Designing an antibody Fv against a fibronectin type-III domain-containing protein from Verrucomicrobiota

Target sequence: MLDLSISGDQVYVNWGWQGYSAFLDQCELQVDRADSKGFVMLAIDTTPGYTDTQPFPSAPAKWTYQAIYRVADNRVGQWSNAVSIAVGV

Starting Fv, with its heavy and light chains each numbered sequentially: VH: QVQLVQSGAEVKKPGSSVKVSCKASGYTISDHSTHWVRQAPGQGLEWIGYIYPLEGELEYNQNFKDKATITADESTNTAYMELSSLRSEDTAFYFCARLQTSINYWGQGTTVTVSS VL: DIQLTQSPSSLSASVGDRVTMSCKSSQSIYLSDFGRIQLAWYQQKPGKAPKLLIYWASSLNSGVPSRFSGSGSGTDFTLTISSLQPEDIATYYCHQNLDLWTFGGGTKLEIK

In silico complex, binder last:
């Protein structure tokens, strides 16, 4: 499950292992920045939490995040529910 | 590069204690689990326990819960395993490791010898 | 506790031979949440740390020669070396992490 917040003019993506850390290696994060490109790779992360350093757009936008666990190069389990946050001036 | 470097060999008398260190570089020790594994001379691998500070996890093999104490110190980026009331059968090679399903980093090992 | 029993305890073979060794768990090590068997195989050479060969019972770890393979289901698992090489002299351990961590007793492999 993802939880999003604004920290220091950046989006913070709060993710966790949900007790499965022993069975997993990484978390793949993706973002849809409402730019007609759909979901794109944001990070493959080994430690809970991630700061999206992309500067906010000059107009309001809704950025949407999703995640899936990985072992080596394999996705495991299901994608998280997509979660959105409003960004921009 | 991820690396685990353990403290040097120890020679101890029965009844004493020993504290083996495992210093991490390339990552923050509290952000991942650190396991301890022993291997007596000519014997197999035996899991002792692990600590994972970020998730608040600390687990022991039942056979070691009155023998071993596992801790971590984030300020020095080092995990520790202390063995108490040493006996000759505690003579072994001791490893620390960061283990997940395919993630596998091992220290070089530390010999602990218990003799009178 | 989940116990792992390996057989044989020692094994001798010639270069080029097909080698198999067995690991049996005392109970299922299937993680239903992800549909995976939590069994691994390690290689250990004298004086060295163990090296991961196989995870999920049959998935070859990166950098491990393709002559190594793992198989099995339920509680019975096999490590196979299709054509034994001199550098494969080692002790081989199976390992489970479904419920804490357990190693098998090992199979010591020697070259004739």
């Amino acid at each position: 499950m993802l939880d999003l917040s604004i920290s220091g003019d950046q989006v913070y993506v709060n993710w966790g292992w949900q007790g499965y850390s022993a069975f997993l290696d990484q978390c793949e994060l993706q973002v849809d920045r409402a730019d007609s490109k759909g979901f794109v790779m944001l990070a493959i992360d080994t430690t809970p939490g991630y700061t999206d350093t992309q500067p906010f757009p000059s107009a309001p936008a809704k950025w949407t995040y999703q995640a899936i666990y990985r072992v080596a190069d394999n996705r495991v389990g299901q994608w998280s529910n997509a979660v959105s946050i409003a960004v921009g001036v | 590069q991820v690396q685990l470097v353990q403290s040097g060999a120890e020679v101890k008398k029965p009844g004493s204690s020993v504290k083996v260190s495992c210093k991490a570089s390339g990552y923050t020790i509290s952000d991942h689990s650190t396991h301890w594994v022993r291997q007596a001379p000519g014997q197999g691998l035996e899991w002792i326990g692990y600590i994972y500070p970020l998730e608040g996890e600390l687990e022991y093999n039942q056979n070691f819960k009155d023998k071993a104490t596992i801790t971590a110190d984030e300020s020095t980026n080092t995990a520790y395993m202390e063995l108490s009331s040493l006996r000759s059968e505690d003579t072994a090679f001791y490893f620390c490791a960061r283990l997940q399903t395919s993630i596998n980093y091992w220290g070089q090992g530390t010999t602990v010898t218990v003799s009178s | 506790d989940i116990q792992l029993t390996q057989s044989p305890s020692s094994l001798s073979a010639s270069v080029g031979d097909r080698v198999t060794m067995s690991c049996k768990s005392s109970q299922s090590i299937y993680l239903s949440d992800f549909g995976r068997i939590q069994l691994a195989w390690y290689q250990q050479k004298p004086g060295k740390a163990p090296k991961l060969l196989i995870y999920w019972a049959s998935s070859l770890n990166s950098g491990v020669p393709s002559r190594f393979s793992g198989s099995g289901s339920g509680t019975d698992f096999t490590l196979t070396i299709s054509s034994l090489q001199p550098e494969d002299i080692a002790t081989y351990y199976c390992h489970q992490n479904l419920d804490l961590w357990t190693f098998g007793g090992g199979t010591k492999l020697e070259i004739k």

Every structure and binding outcome here came from prediction, and none from experiment.

1. The first round changed light F34->Y and light W56->M in the starting design, the initial template. F34, in CDR-L1, lay against target Y20, L24, Y69, V76 and G77, while W56, in CDR-L2, covered target V71, N74 and V76. The prediction flagged the variant as probably looser than the template. Y34 lost target Y69, and M56 kept only V71. A polar hydroxyl may have suited this largely hydrophobic patch poorly, or methionine may have covered too little of it.

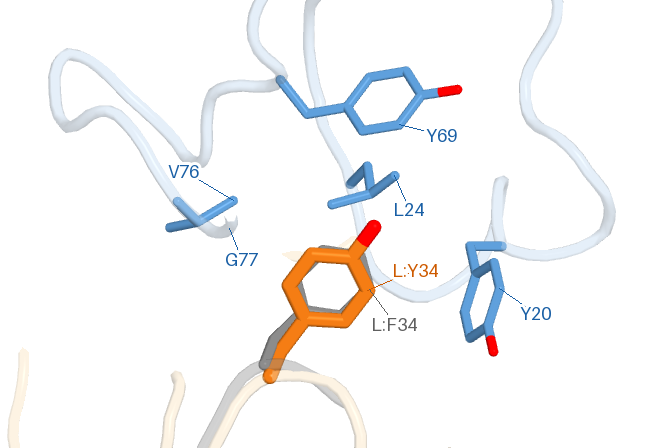
Light F34->Y beside target Y20, L24, Y69, V76 and G77, with the old side chain gray, the new one orange and the target's residues blue. Only one of the repeated predictions is pictured each time, with dashes for its possible hydrogen bonds; the description keeps to bonds found in a majority of the models.

2. Heavy E55->I was paired with light F34->V. E55, in CDR-H2, rested on target W17, and F34 occupied the patch between target Y20 and V76. In this variant, predicted recognition of the target was poorer than in the template. I55 only grazed target S21, V34 reached just V76, and heavy Q100 no longer lay against target L24. Valine was probably too short to span the patch, though leaving W17 may also have mattered.

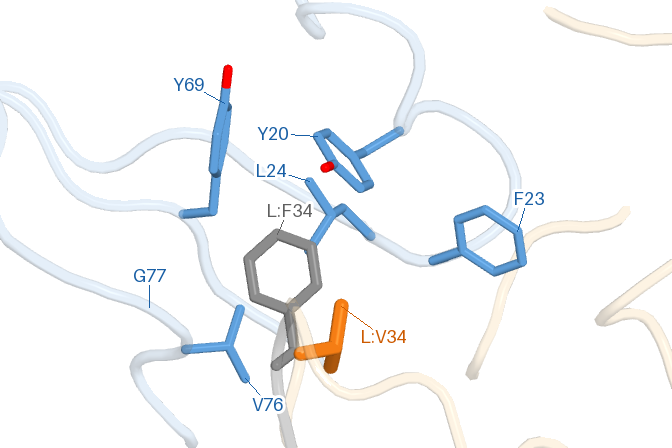
Light F34->V with target Y20, F23, L24, Y69, V76 and G77.

3. Next came heavy Y52->R and light L98->I. Y52, in CDR-H2, lay against target W17 and hydrogen-bonded to it; L98, in CDR-L3, merely brushed target F23. The predicted advantage in binding went to the template. R52 left W17 for target S21, and heavy Q100 lost its bond to the S21 backbone and its packing with L24. Since I98 stayed as peripheral as leucine, trading a ring for a flexible, charged chain was the likelier cause.

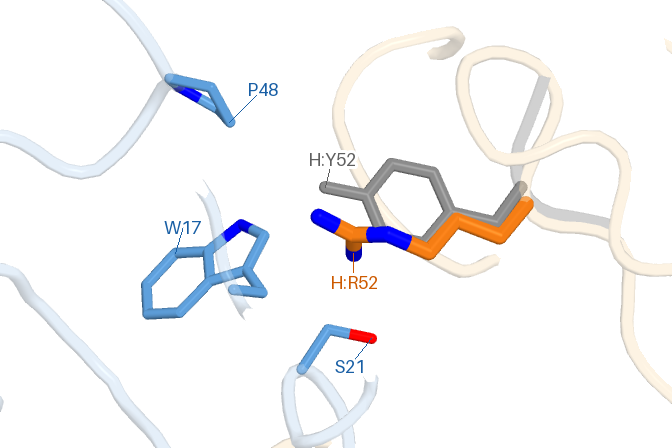
Heavy Y52->R with target W17, S21 and P48.

4. This round combined heavy S102->Y with light F34->S. S102, in CDR-H3, hydrogen-bonded to target D25 through both backbone and side chain, and F34 covered the hydrophobic patch around target L24 and V76. The changes greatly weakened predicted binding. The complex could not be modelled reliably, so no new contacts could be read. Tyrosine may have crowded D25, and serine may have left the patch bare.

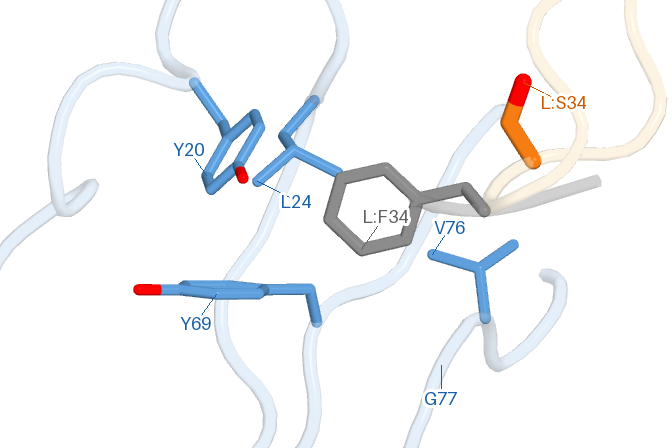
Light F34->S with target Y20, L24, Y69, V76 and G77.

5. Heavy I103->K was tried with light D33->H. I103, in CDR-H3, touched target D25 and bonded to it through its backbone; D33, in CDR-L1, touched and hydrogen-bonded to target Y20. Grafting these onto the template improved its predicted grip, and the variant became the template. H33 kept both interactions with Y20. K103 still touched D25 but showed no salt bridge, while heavy Q100 exchanged a bond to the target S21 backbone for one to the D25 backbone. Histidine's ring may have suited Y20, or a more positive binder may have suited acidic D25; neither change was isolated.

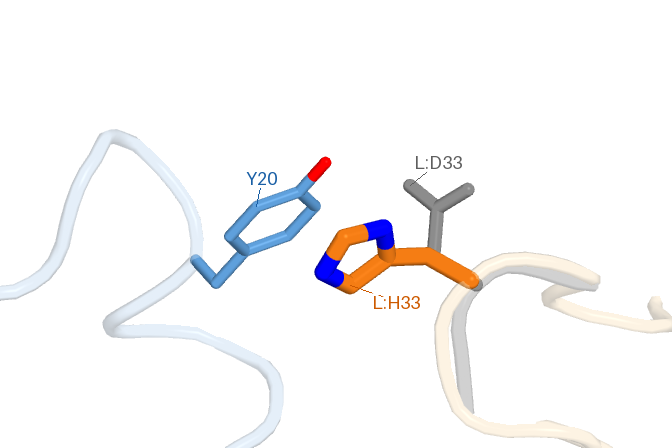
Light D33->H with target Y20.

6. The changes were heavy D31->N and light N97->M. D31, in CDR-H1, rested on target T47. N97, in CDR-L3, hydrogen-bonded to the backbone of target A22 and lay against F23. The variant was predicted to bind more loosely than the template. N31 kept the T47 contact, but M97 lost the bond and hardly reached F23. Methionine has no side-chain donor for an exposed backbone carbonyl, which probably explained the loss.

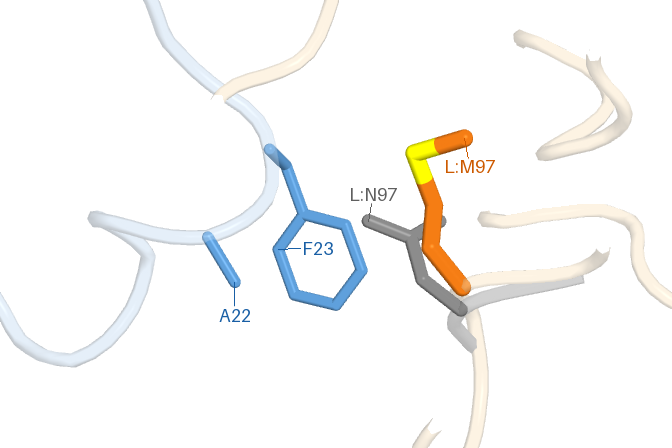
Light N97->M with target A22 and F23.

7. Heavy S102->T was made alone, at the serine whose backbone and hydroxyl both bonded to target D25. Predicted recognition improved over the template, and the change was carried forward. T102 kept those bonds and added packing against D25. Heavy H32 gained bonds to target T47 and the T46 backbone, and heavy Q100 switched back from the D25 backbone to that of S21. Threonine preserves the hydroxyl while adding a methyl group, which probably filled space and may have steadied the loop.

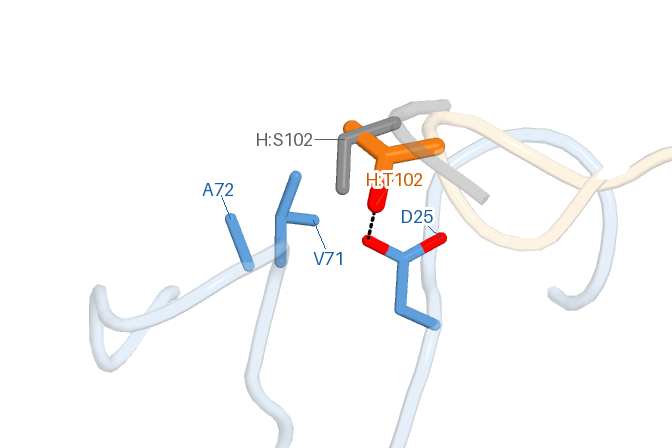
Heavy S102->T with target D25, V71 and A72.

8. Heavy L54->F accompanied heavy Q100->V. L54, in CDR-H2, sat on target P48. Q100, in CDR-H3, touched target W17, L24 and D25 and hydrogen-bonded to the S21 side chain and the backbones of S21 and L24. Against the template, the variant came out far behind in predicted binding. F54 still met P48, but V100 touched only D25, and neighboring heavy T101 lost bonds to the target A22 and L24 backbones. A few contacts gained elsewhere did not compensate. Valine probably lacked the reach needed at position 100.

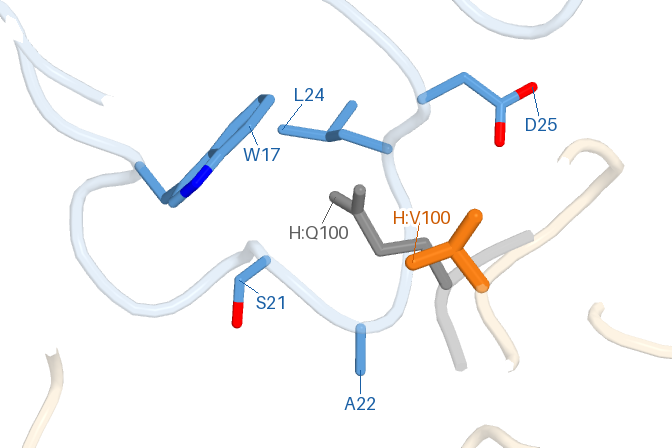
Heavy Q100->V with target W17, S21, A22, L24 and D25.

9. Light F34->I was the sole change, replacing a ring that now contacted target Y20, F23, L24, V76 and G77. It weakened predicted binding. I34 only skimmed F23 and L24, light H33 lost its bond to target Y20, and light W56 lost target N74. Hydrophobicity alone was apparently insufficient: the broad phenyl ring seemed both to fill the patch and to help position nearby binder residues.

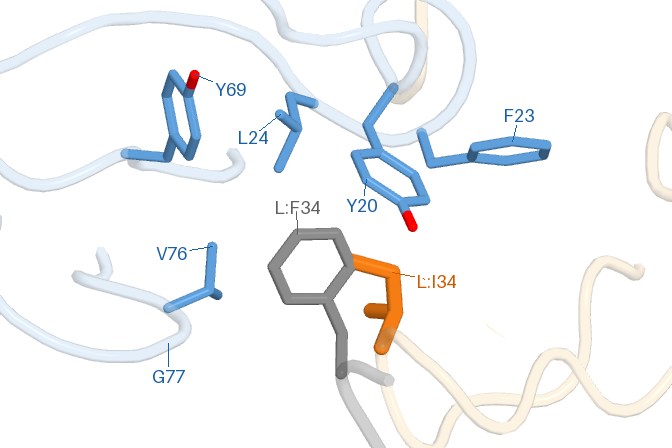
Light F34->I with target Y20, F23, L24, Y69, V76 and G77.

10. Light Q38->R altered a CDR-L1 residue that leaned on target F23. Placing it in the template loosened the modelled grip on the target. R38 kept F23 and added a hydrogen bond to the target A22 backbone, but light N97 lost its packing with F23 and light W56 lost N74. The larger, charged side chain may have disturbed its neighbors at a cost greater than the new bond was worth.

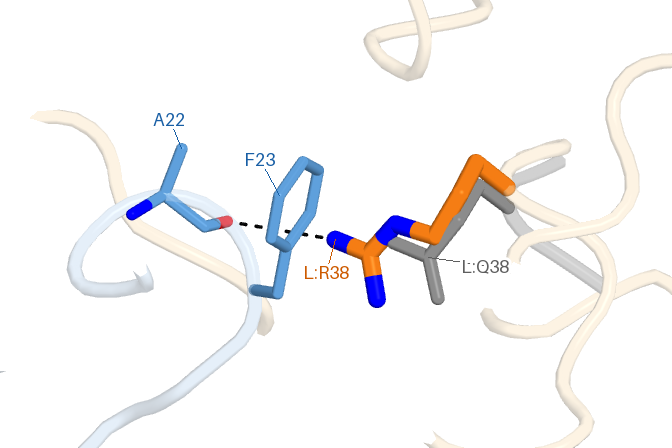
Light Q38->R with target A22 and F23.

11. Heavy Y52->K was joined by heavy Q100->T. Y52 touched and bonded to target W17, while Q100 reached across W17, S21, L24 and D25. The prediction flagged the variant as probably far looser than the template. K52 bonded to target S21 instead, and T100 only to D25. Heavy H32 lost its bonds to target T46 and T47, and heavy L54 came off P48. A cation at 52 and a short side chain at 100 echoed rounds 3 and 8, so both may have contributed.

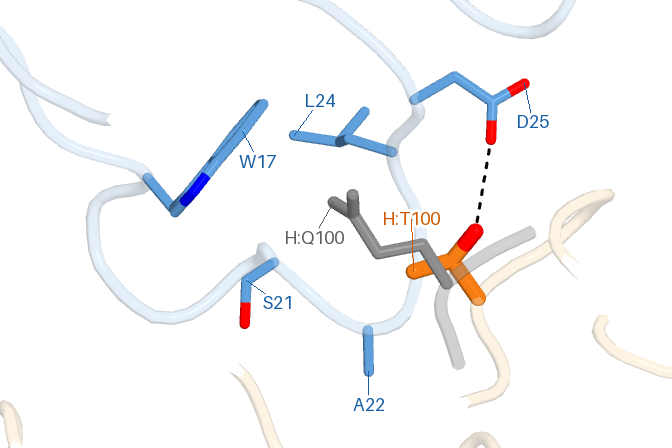
Heavy Q100->T with target W17, S21, A22, L24 and D25.

12. This round introduced heavy Y52->F and heavy K103->I. Y52 had its contact and hydrogen bond with target W17; K103 touched target D25 and Q26 and bonded to D25 through its backbone. Recognition was predicted to be better than in the template, and this variant took its place. I103 retained its hold on D25, but F52 only brushed W17 and S21, and heavy H32 and Q100 each gave up a little contact. The contacts did not explain the gain. Evidently neither the hydroxyl at 52 nor the charge at 103 was essential in the models.

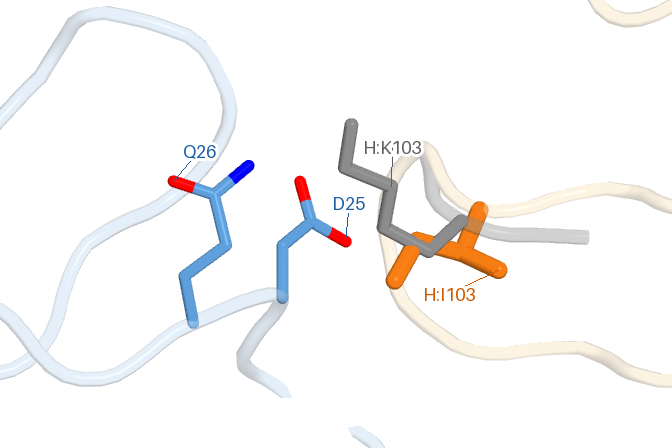
Heavy K103->I with target D25 and Q26.

13. Heavy F52->L and heavy L54->G both fell in CDR-H2, where F52 lightly met target W17 and S21 and L54 rested on target P48. In predicted binding, the template had the advantage. L52 only grazed S21, and G54 made no consistent contact. Removing the cover over P48 probably cost hydrophobic packing, although losing the ring or making the loop more flexible could also have hurt.

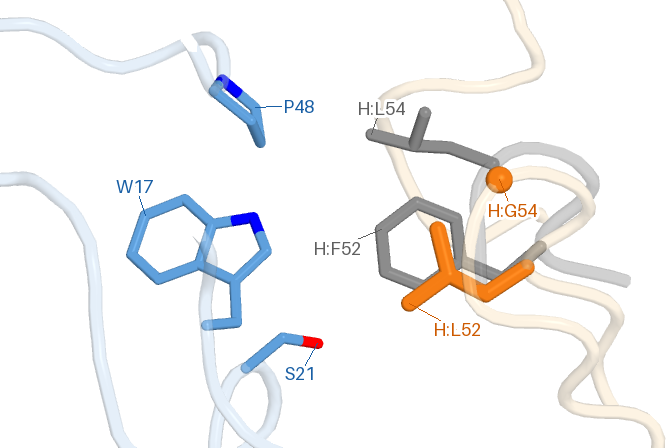
Heavy F52->L and heavy L54->G with target W17, S21 and P48.

14. Heavy T102->S was combined with light N97->S. T102 touched and bonded to target D25; N97 bonded to the target A22 backbone and touched F23. Together the changes sharply weakened predicted binding. S102 kept its bonds but not its packing, and S97 lost its bond and scarcely met F23. Heavy Q100 and T101 also lost contacts along target A22 to L24. Undoing round 7 probably explained part of the drop, and serine may have been too short to replace N97.

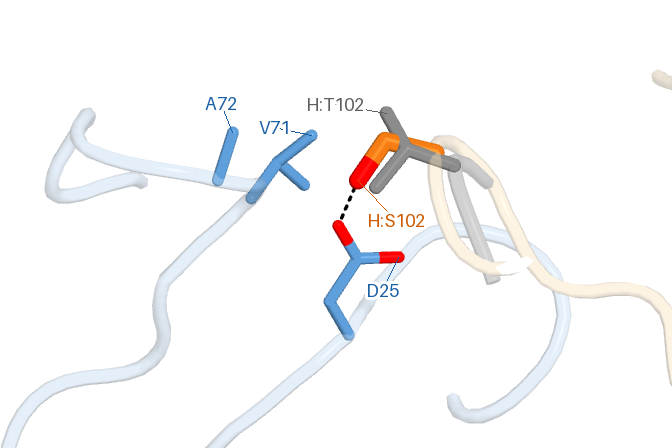
Heavy T102->S with target D25, V71 and A72.

15. Heavy Q100->Y and heavy T101->V changed adjacent CDR-H3 residues. Q100 bonded to the target S21 and L24 backbones and touched L24. T101 bonded to the backbone from target A22 to L24, bonded to D25 through its own backbone, and touched V71. Grafting in the pair left the predicted grip about unchanged, and the template was retained. Y100 lay against S21 and L24, while V101 touched F23, L24 and V71 and kept the D25 bond. New packing apparently offset the lost hydrogen bonds, suggesting that reach at 100 mattered more than the amide itself.

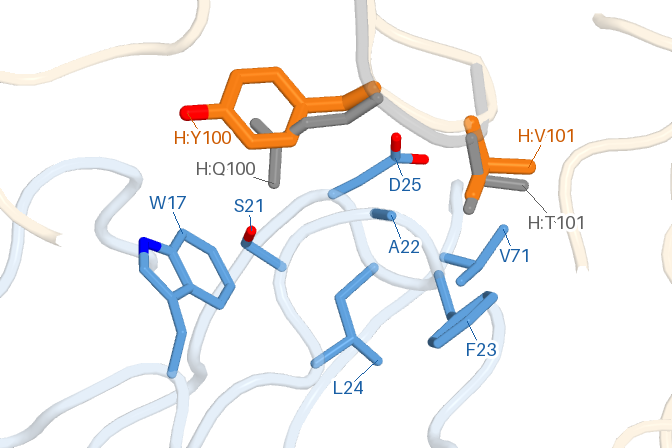
Heavy T101->V and heavy Q100->Y with target W17, S21, A22, F23, L24, D25 and V71.

16. Light F34->M replaced the ring lying among target Y20, F23, L24, Y69, V76 and G77. The variant was flagged as a weaker predicted binder than the template. M34 reached only L24 and V76. As with isoleucine, light H33 lost its bond to Y20 and light W56 lost N74. A narrow, flexible chain apparently could not reproduce the shape of phenylalanine.

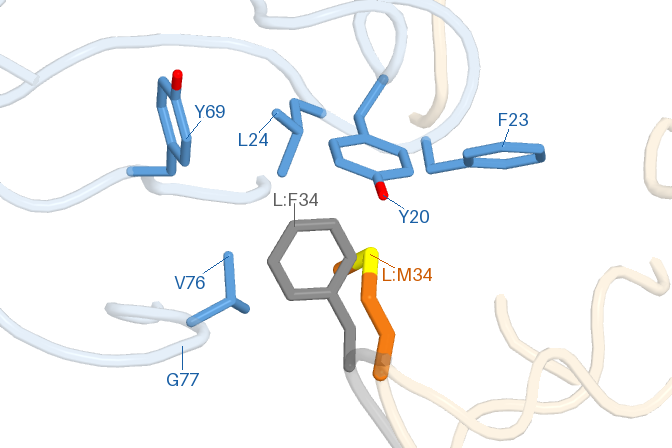
Light F34->M with target Y20, F23, L24, Y69, V76 and G77.

17. Light Y55->K was tested with light L98->W. Y55, a framework residue, rested on target V71, and L98 was at the edge of target F23. Predicted recognition was far poorer than in the template. K55 had no lasting target contact, and W98 still only brushed F23. CDR-H3 gained contacts with target A22 and F23, but heavy Q100 lost interactions with S21 and L24, and heavy H32 its bond to T47. Lysine probably left V71 less covered, while tryptophan's bulk may have displaced CDR-H3.

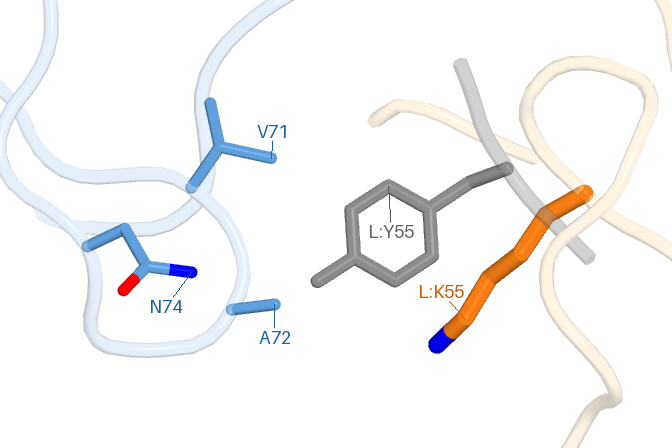
Light Y55->K with target V71, A72 and N74.

The best design was the template from round 12, which differed from the start by heavy Y52->F, heavy S102->T and light D33->H. It was predicted to bind far better than the start, with a confidently modelled interface.

Final sequence: VH: QVQLVQSGAEVKKPGSSVKVSCKASGYTISDHSTHWVRQAPGQGLEWIGYIFPLEGELEYNQNFKDKATITADESTNTAYMELSSLRSEDTAFYFCARLQTTINYWGQGTTVTVSS VL: DIQLTQSPSSLSASVGDRVTMSCKSSQSIYLSHFGRIQLAWYQQKPGKAPKLLIYWASSLNSGVPSRFSGSGSGTDFTLTISSLQPEDIATYYCHQNLDLWTFGGGTKLEIK

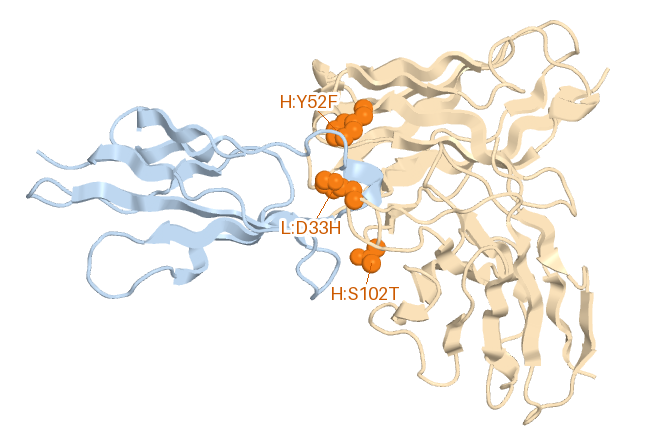
The whole final complex, with the target pale blue, the binder pale orange and the side chains that differ from the start as orange spheres.

The predictions favored a binder whose CDR-H3 followed target S21 to D25. That meant a side chain with reach at heavy 100, threonine at heavy 102 to bond with and lie against D25, and backbone bonds to D25 from heavy 101 to 103. Glutamine and threonine at heavy 100 and 101 could be exchanged together for tyrosine and valine without a clear predicted cost.

On the light chain, the models favored phenylalanine at 34 for the patch around target Y20, L24, Y69 and V76; the substitutions isolated there both lowered predicted binding. With less direct evidence, they favored aromatic light Y55 and W56 over target V71, light H33 beside Y20, and the amides of light Q38 and N97 near A22 and F23. The best design also kept a ring at heavy 52 near target W17 and leucine at heavy 54 on P48.

The predictions argued against aliphatic or small residues at light 34 and arginine at light 38. From paired changes, they also cautioned against short side chains at heavy 100, positive charges at heavy 52 or light 55, and added bulk at heavy 102 beyond threonine or at light 98.